The target is a bacterial D,D-heptose 1,7-bisphosphate phosphatase.

Here is its sequence: MAKPAVFLDRDGVINVDHGYVHDEHDFEFIDGVFEATKKLKEMGYMLVLVTNQSGIARDKFSEDRFLSLTQWMDWNFVDHGVEFDGFYYCPHHAEHGQGKYKEDCNCRKPKPGMFISARDFLKIDMANSVMVGDKAEDMMAAEAAEVGTRILVRTGKPVTEKGEAIASVVLDSIKEVPAYLAK

And here is our starting minibinder: RMRIVWGVGSFFVLLPSGEIVEVKREDEELLNKKAERVLSIRDMDLTEEELIEELEKVKEEYNQ

Predicted structure:
């Protein structure tokens, strides 16, 4: 049976967007994120990370550094009783990437590739699923992947008219998401 | 607590020790099959050494 998911961007949704966050000491969790994600799991949603990490392509930090940070992040969620169902990232940038990471790929948001890969592997009911992001490209990628509810939050980049037009709703942060969905 | 992290054309298995094992394959269908194998291995109650041995077998699957 296909199950619904909440897709989450990382920077500006889970953690404060300090720019090219790649070190545990610079990773500041957004207030209420553990309680919100725990509630989403209790409501029956899978949790799936979908993050553009062009810092890898731009040589701001290594892919291994990102993977280690991701494991550290996961350990923190587990310590709060929250288990993610999937982690998806795109290390590419077509224009500013270096070496193998300079690629116009299908996985970098606003393209839907990470969502499609998660859908196929985890057997996700996309129409009843949710994307929580802070940028227009998050909304665009989710729309292209037919994610039924698109939530734009104010905890990251400034909300744009383009993003707001695609979003189902604008909320102040991820901590408002469970109550919004419970309506 | 073994986790799968999906990149492009590959996935990574994050072991509880902090060790990272890359499983690389360009074909998404075969990559997904390898990922299913990894999840079944996770359920086998193995030591980390045994886990690594099984993951090496998964990496070699379909390579001839």
């Amino acid at each position: 049976m296909a199950k619904p998911a909440v897709f989450l961007d990382r920077d500006g949704v889970i953690n404060v967007d300090h720019g090219y966050v790649h070190d545990e000491h610079d990773f500041e969790f957004i207030d209420g994120v553990f309680e919100a994600t725990k509630k989403l799991k209790e409501m029956g949603y899978m949790l799936v990370l979908v993050t553009n990490q062009s810092g890898i392509a731009r040589d701001k930090f290594s892919e291994d550094r990102f993977l280690s940070l991701t494991q550290w992040m996961d350990w923190n969620f587990v310590d709060h009783g929250v288990e993610f169902d999937g982690f998806y990232y795109c290390p590419h940038h077509a224009e500013h990437g270096q070496g193998k990471y300079k690629e116009d790929c299908n996985c970098r948001k606003p393209k839907p590739g990470m969502f499609i890969s998660a859908r196929d592997f985890l057997k996700i009911d996309m129409a009843n699923s949710v994307m929580v992001g802070d940028k227009a490209e998050d909304m665009m990628a989710a729309e292209a992947a037919e994610v039924g509810t698109r939530i734009l939050v104010r905890t990251g980049k400034p909300v744009t008219e383009k993003g707001e037009a695609i979003a189902s709703v604008v909320l102040d942060s991820i901590k408002e998401v469970p109550a919004y969905l419970a309506k | 607590r073994m986790r799968i992290v999906w990149g492009v054309g590959s996935f990574f298995v994050l072991l509880p020790s902090g060790e990272i094992v890359e499983v690389k394959r360009e074909d998404e269908e075969l990559l997904n099959k390898k990922a299913e194998r990894v999840l079944s291995i996770r359920d086998m109650d193995l030591t980390e050494e045994e886990l690594i041995e099984e993951l090496e077998k998964v990496k070699e699957e379909y390579n001839q």

Every structure here is predicted, and every verdict on binding is computed from those models rather than measured.

Our first candidate is A35N. The binder's Ala35 sits in its first helix, against the target's Phe121. With asparagine there, the modelled interaction gets much weaker, and the binder has no reliable placement. A larger, polar side chain probably fits poorly against that aromatic ring.

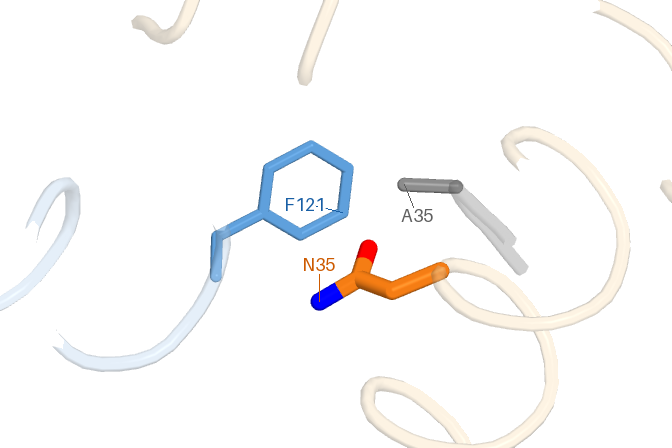
A35N beside target Phe121, with the old side chain gray, the new one orange and the target blue. In every panel, a dashed line is a polar contact in that particular model; a bond that most other predictions lack is treated as absent in the text.

Next comes V5E, in the binder's first strand, where valine nestles among the target's Leu67, Phe87 and Tyr89. This is a far poorer predicted binder than the start, with no dependable docking. The likely cost is putting a charge into a hydrophobic patch.

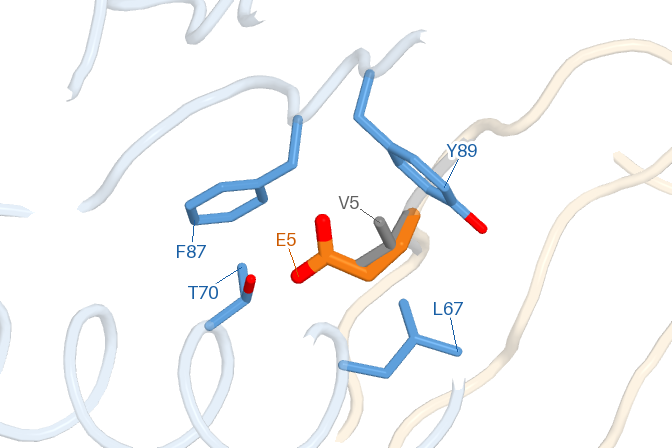
V5E with target Leu67, Thr70, Phe87 and Tyr89.

In the second strand we try L15P. The backbone of binder Leu15 hydrogen-bonds to the target's Gln71. The modelled interaction weakens sharply. That bond survives, although one between binder Glu28 and target Ser117 disappears. Proline may strain the strand, but the contacts alone don't explain so large a drop.

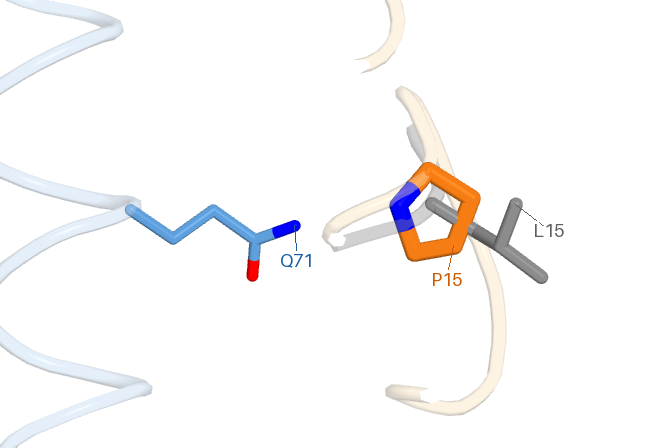
L15P next to target Gln71.

What about N32R? Asn32, in the binder's first helix, rests on the target's Phe121. Predicted binding is essentially unchanged, so we keep the starting design. Arginine holds on to Phe121 and adds a salt bridge to target Asp120, while binder Lys24 ends up near target Lys100. Perhaps the attraction and repulsion cancel.

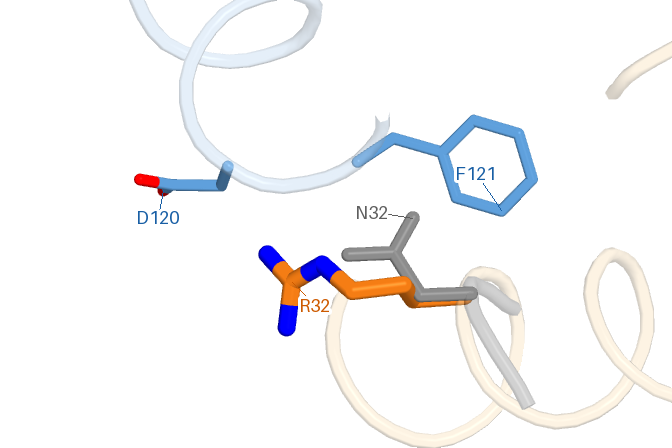
N32R with target Asp120 and Phe121.

One helical turn earlier, we make E28Q. The binder's Glu28 hydrogen-bonds to target Ser117 and lies close to target Asp120, another negative charge. The modelled interaction gets stronger, making this the best design so far. Gln28 has no lasting contact with the target, and binder Arg3 comes away from target Phe87. Relieving the repulsion seems to be worth more than the lost hydrogen bond.

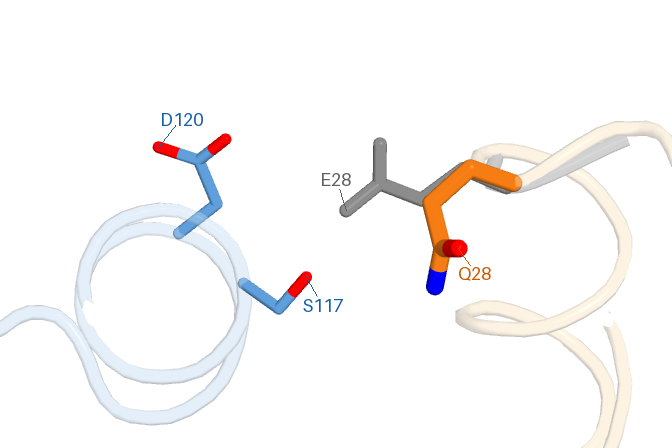
E28Q with target Ser117 and Asp120.

Carrying E28Q forward, we try V5K, replacing the valine that touches target Leu67, Phe87 and Tyr89. The result is a much poorer predicted binder that cannot be placed with confidence. Both charges have now failed here, which suggests that this patch needs a nonpolar partner.

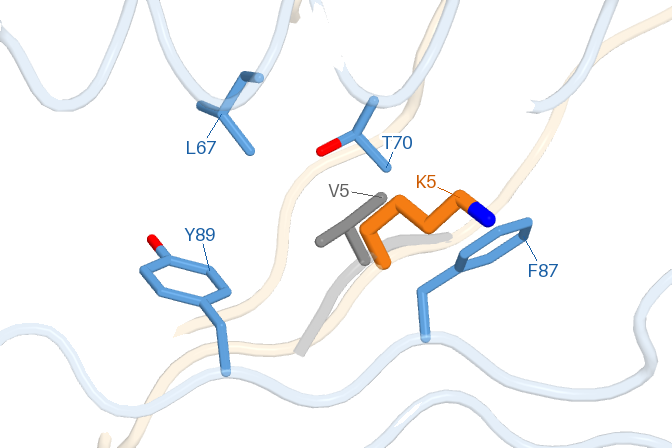
V5K laid onto the earlier design's pose, with target Leu67, Thr70, Phe87 and Tyr89.

With A35M, we return to the alanine facing target Phe121. The modelled interaction becomes far weaker than in the best design so far. Methionine still touches the ring, but the neighbouring binder Glu36 no longer does. Its bulk may push the helix out of position, even though it is hydrophobic.

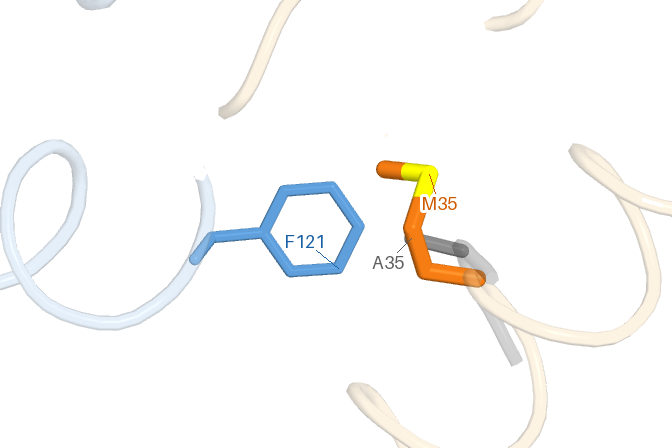
A35M beside target Phe121.

The next mutation, E36P, changes that neighbour, which also leans on target Phe121. This candidate is a far poorer predicted binder, and no convincing pose emerges. Proline lacks the backbone hydrogen that a helix uses for bonding, so it plausibly distorts this stretch.

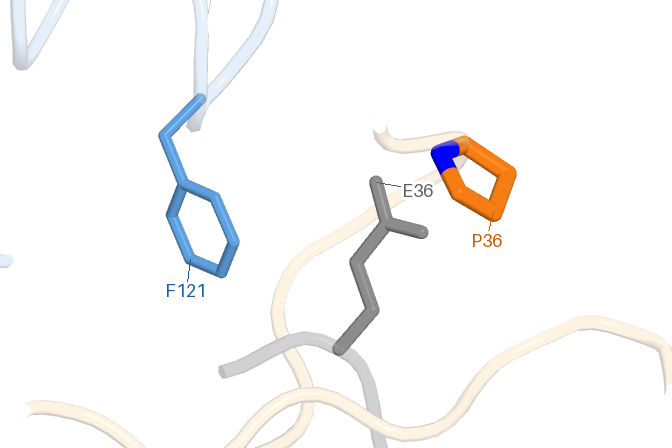
E36P laid onto the earlier design's pose, near target Phe121.

Now consider A35S, which adds just a hydroxyl to the alanine against target Phe121. The modelled interaction gets much weaker, and the binder's position becomes uncertain. Taken with asparagine and methionine, serine suggests that this spot needs something both small and nonpolar.

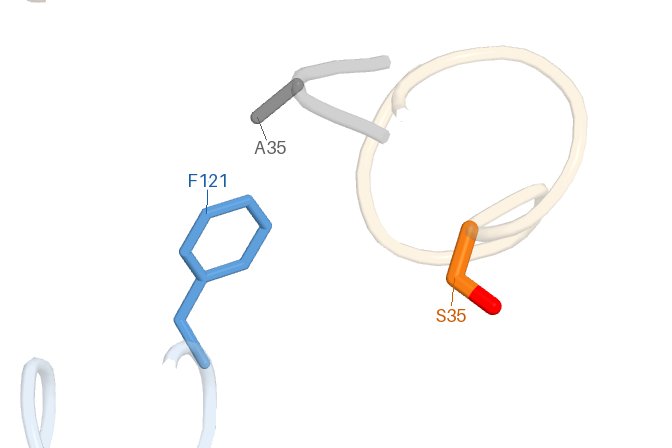
A35S laid onto the earlier design's pose, near target Phe121.

Then we have a combination, R3K+W6L+A35M. In the binder's first strand, Arg3 forms a salt bridge with target Asp74, and Trp6 pairs its backbone with target Phe87 and Tyr89. The tryptophan also hydrogen-bonds to target Tyr88 and lies against both that residue and target Phe121, the ring that binder Ala35 touches. We get a much poorer predicted binder, without a trustworthy pose. A35M was damaging by itself, so we cannot tell what the other two mutations contribute.

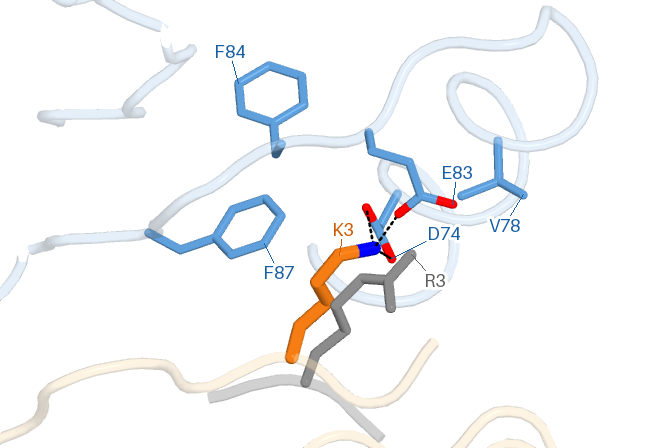
R3K with target Asp74, Val78, Glu83, Phe84 and Phe87.

F12L takes us to the binder's second strand, where Phe12 contacts the target's Glu63, Leu67 and Tyr89. Here the modelled interaction weakens greatly, and the docking is unreliable. Leucine is still hydrophobic, so the breadth and flatness of the ring may be what matters.

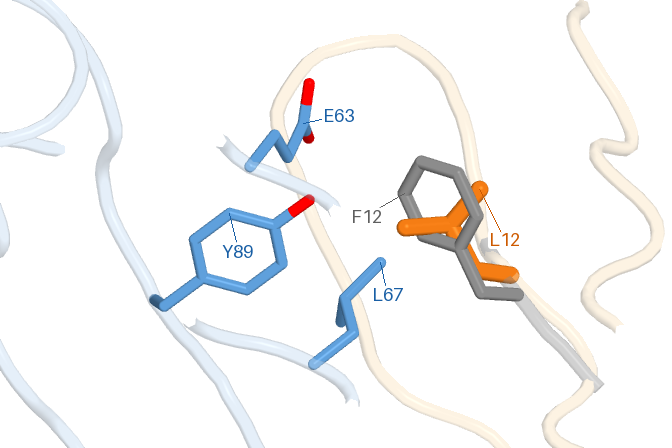
F12L with target Glu63, Leu67 and Tyr89.

Back in the first strand, I4T replaces an isoleucine that only grazes target Phe87. It makes a far poorer predicted binder. Threonine grazes the same residue, so the contacts offer no explanation. Possibly the isoleucine supports the binder's own fold.

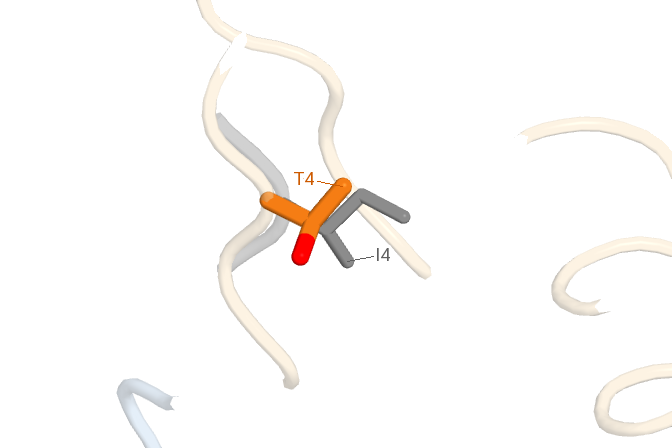
I4T, with no target residue near enough to draw.

Our next candidate is K34M, at a lysine in the first helix that has no persistent contact with the target. The modelled interaction strengthens, and K34M joins E28Q in the best design so far. Methionine makes no steady contact either, so any benefit is presumably indirect, perhaps through the helix itself.

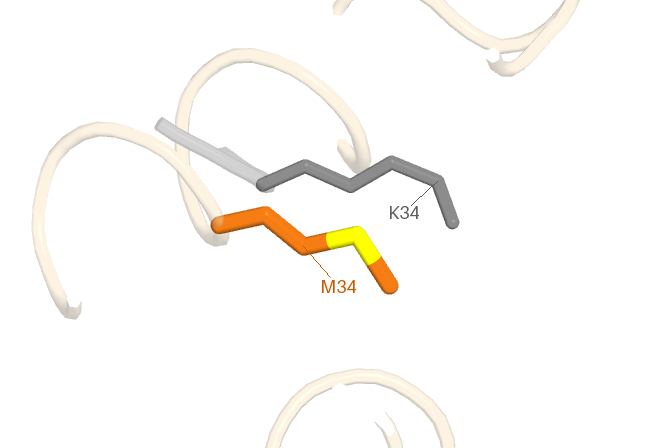
K34M, with no target residue within drawing range.

Onto that design we add V8D+R25N+L51I. The binder's Val8 sits in a loop against target His92 and Cys107, while its Arg25, in the third strand, and Leu51, in the second helix, have no regular target partners. This is a better predicted binder, and all three mutations go forward. Asp8 keeps both contacts, despite lying near the negative charge of target Glu103, and Asn25 and Ile51 stay off the interface. Nothing in those contacts accounts for the gain, and we cannot credit any one mutation.

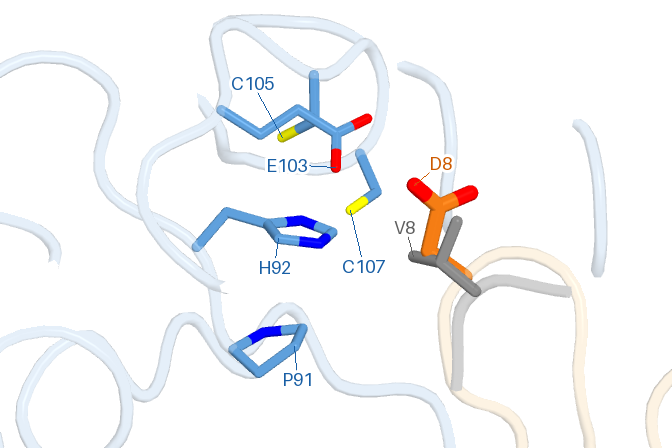
V8D with target Pro91, His92, Glu103, Cys105 and Cys107.

Now take R3W. In the best design so far, binder Arg3 lies against target Asp74 and forms salt bridges with both it and target Glu83. The modelled interaction gets weaker. Tryptophan touches the target's Thr70, Gln71, Asp74 and Phe87 and hydrogen-bonds to Asp74. Elsewhere, binder Leu14 reaches target Leu67, and binder Ile20 reaches target Asp64. All that extra contact apparently fails to replace the charge pairing at this acidic site.

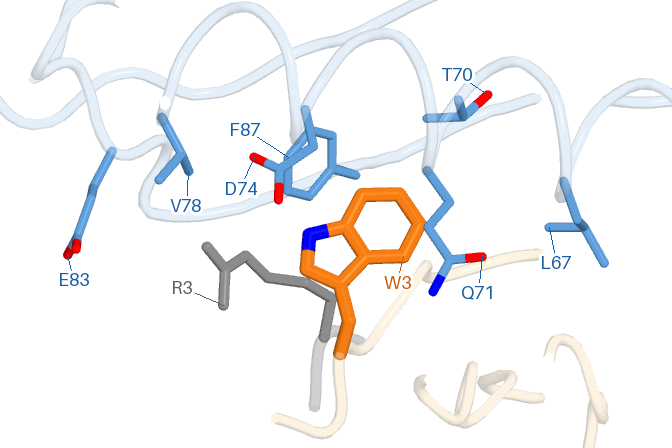
R3W with surrounding target residues, including Thr70, Gln71, Asp74, Glu83 and Phe87.

In F12L+P16S+E36R, we change the phenylalanine lying on target Leu67 and Tyr89, a loop proline that brushes target Gln71 and Trp75, and the glutamate against target Phe121. The candidate is a much poorer predicted binder than the best design so far. Leu12 retains both partners, while Ser16 has none. Arg36 stays on target Phe121 and hydrogen-bonds to its backbone, but approaches the positive charge of target Lys123. Binder Leu14 and Ile20 again gain target Leu67 and Asp64, and binder Arg3 loses its bridge to target Glu83. F12L is a reasonable suspect, having hurt on its own, though the others may share the blame.

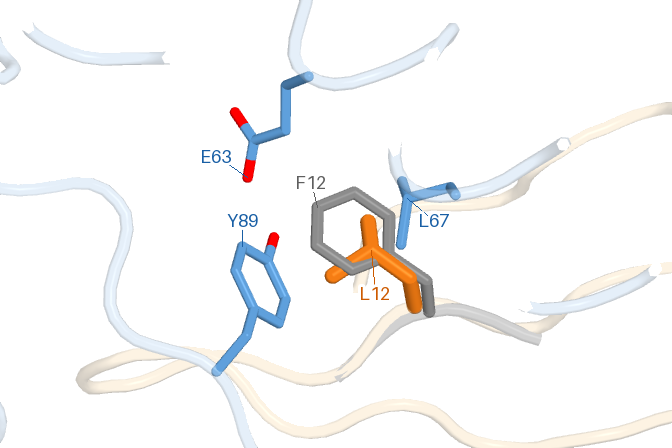
F12L from the combined candidate, with target Glu63, Leu67 and Tyr89.

So the best design overall carries V8D+R25N+E28Q+K34M+L51I. It is a far better predicted binder than the start, and its interface is modelled with confidence.

Here is its sequence: RMRIVWGDGSFFVLLPSGEIVEVKNEDQELLNKMAERVLSIRDMDLTEEEIIEELEKVKEEYNQ

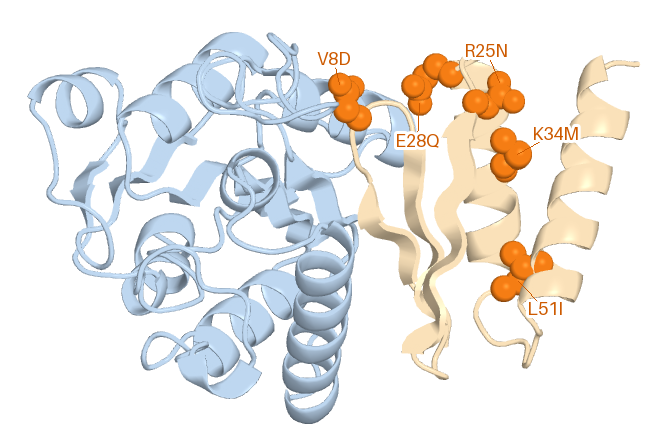
The final complex, with the target pale blue, the binder pale orange and the side chains changed from the start as orange spheres.

What, then, does this target want? The predictions favor a binder strand that pairs with the backbone of target Phe87 and Tyr89. Trp6 does that here while also touching target Tyr88 and Phe121, though it is never mutated alone. Beside it, they favor a nonpolar Val5 and an aromatic Phe12 over the target's Leu67 and Tyr89, and a positive Arg3 facing the target's Asp74 and Glu83. The binder's first helix gathers Asn32, Ala35, Glu36 and Leu39 around target Phe121. Position 32 tolerates arginine, but position 35 prefers small, nonpolar alanine to every replacement tried. At binder position 28, near target Asp120, neutral glutamine is preferred to glutamate.

The predictions argue against charge at binder position 5, bulk or polarity at 35, and proline at 15 or 36. They also call for care with residues that make little or no contact, favoring isoleucine over threonine at 4 and methionine over lysine at 34.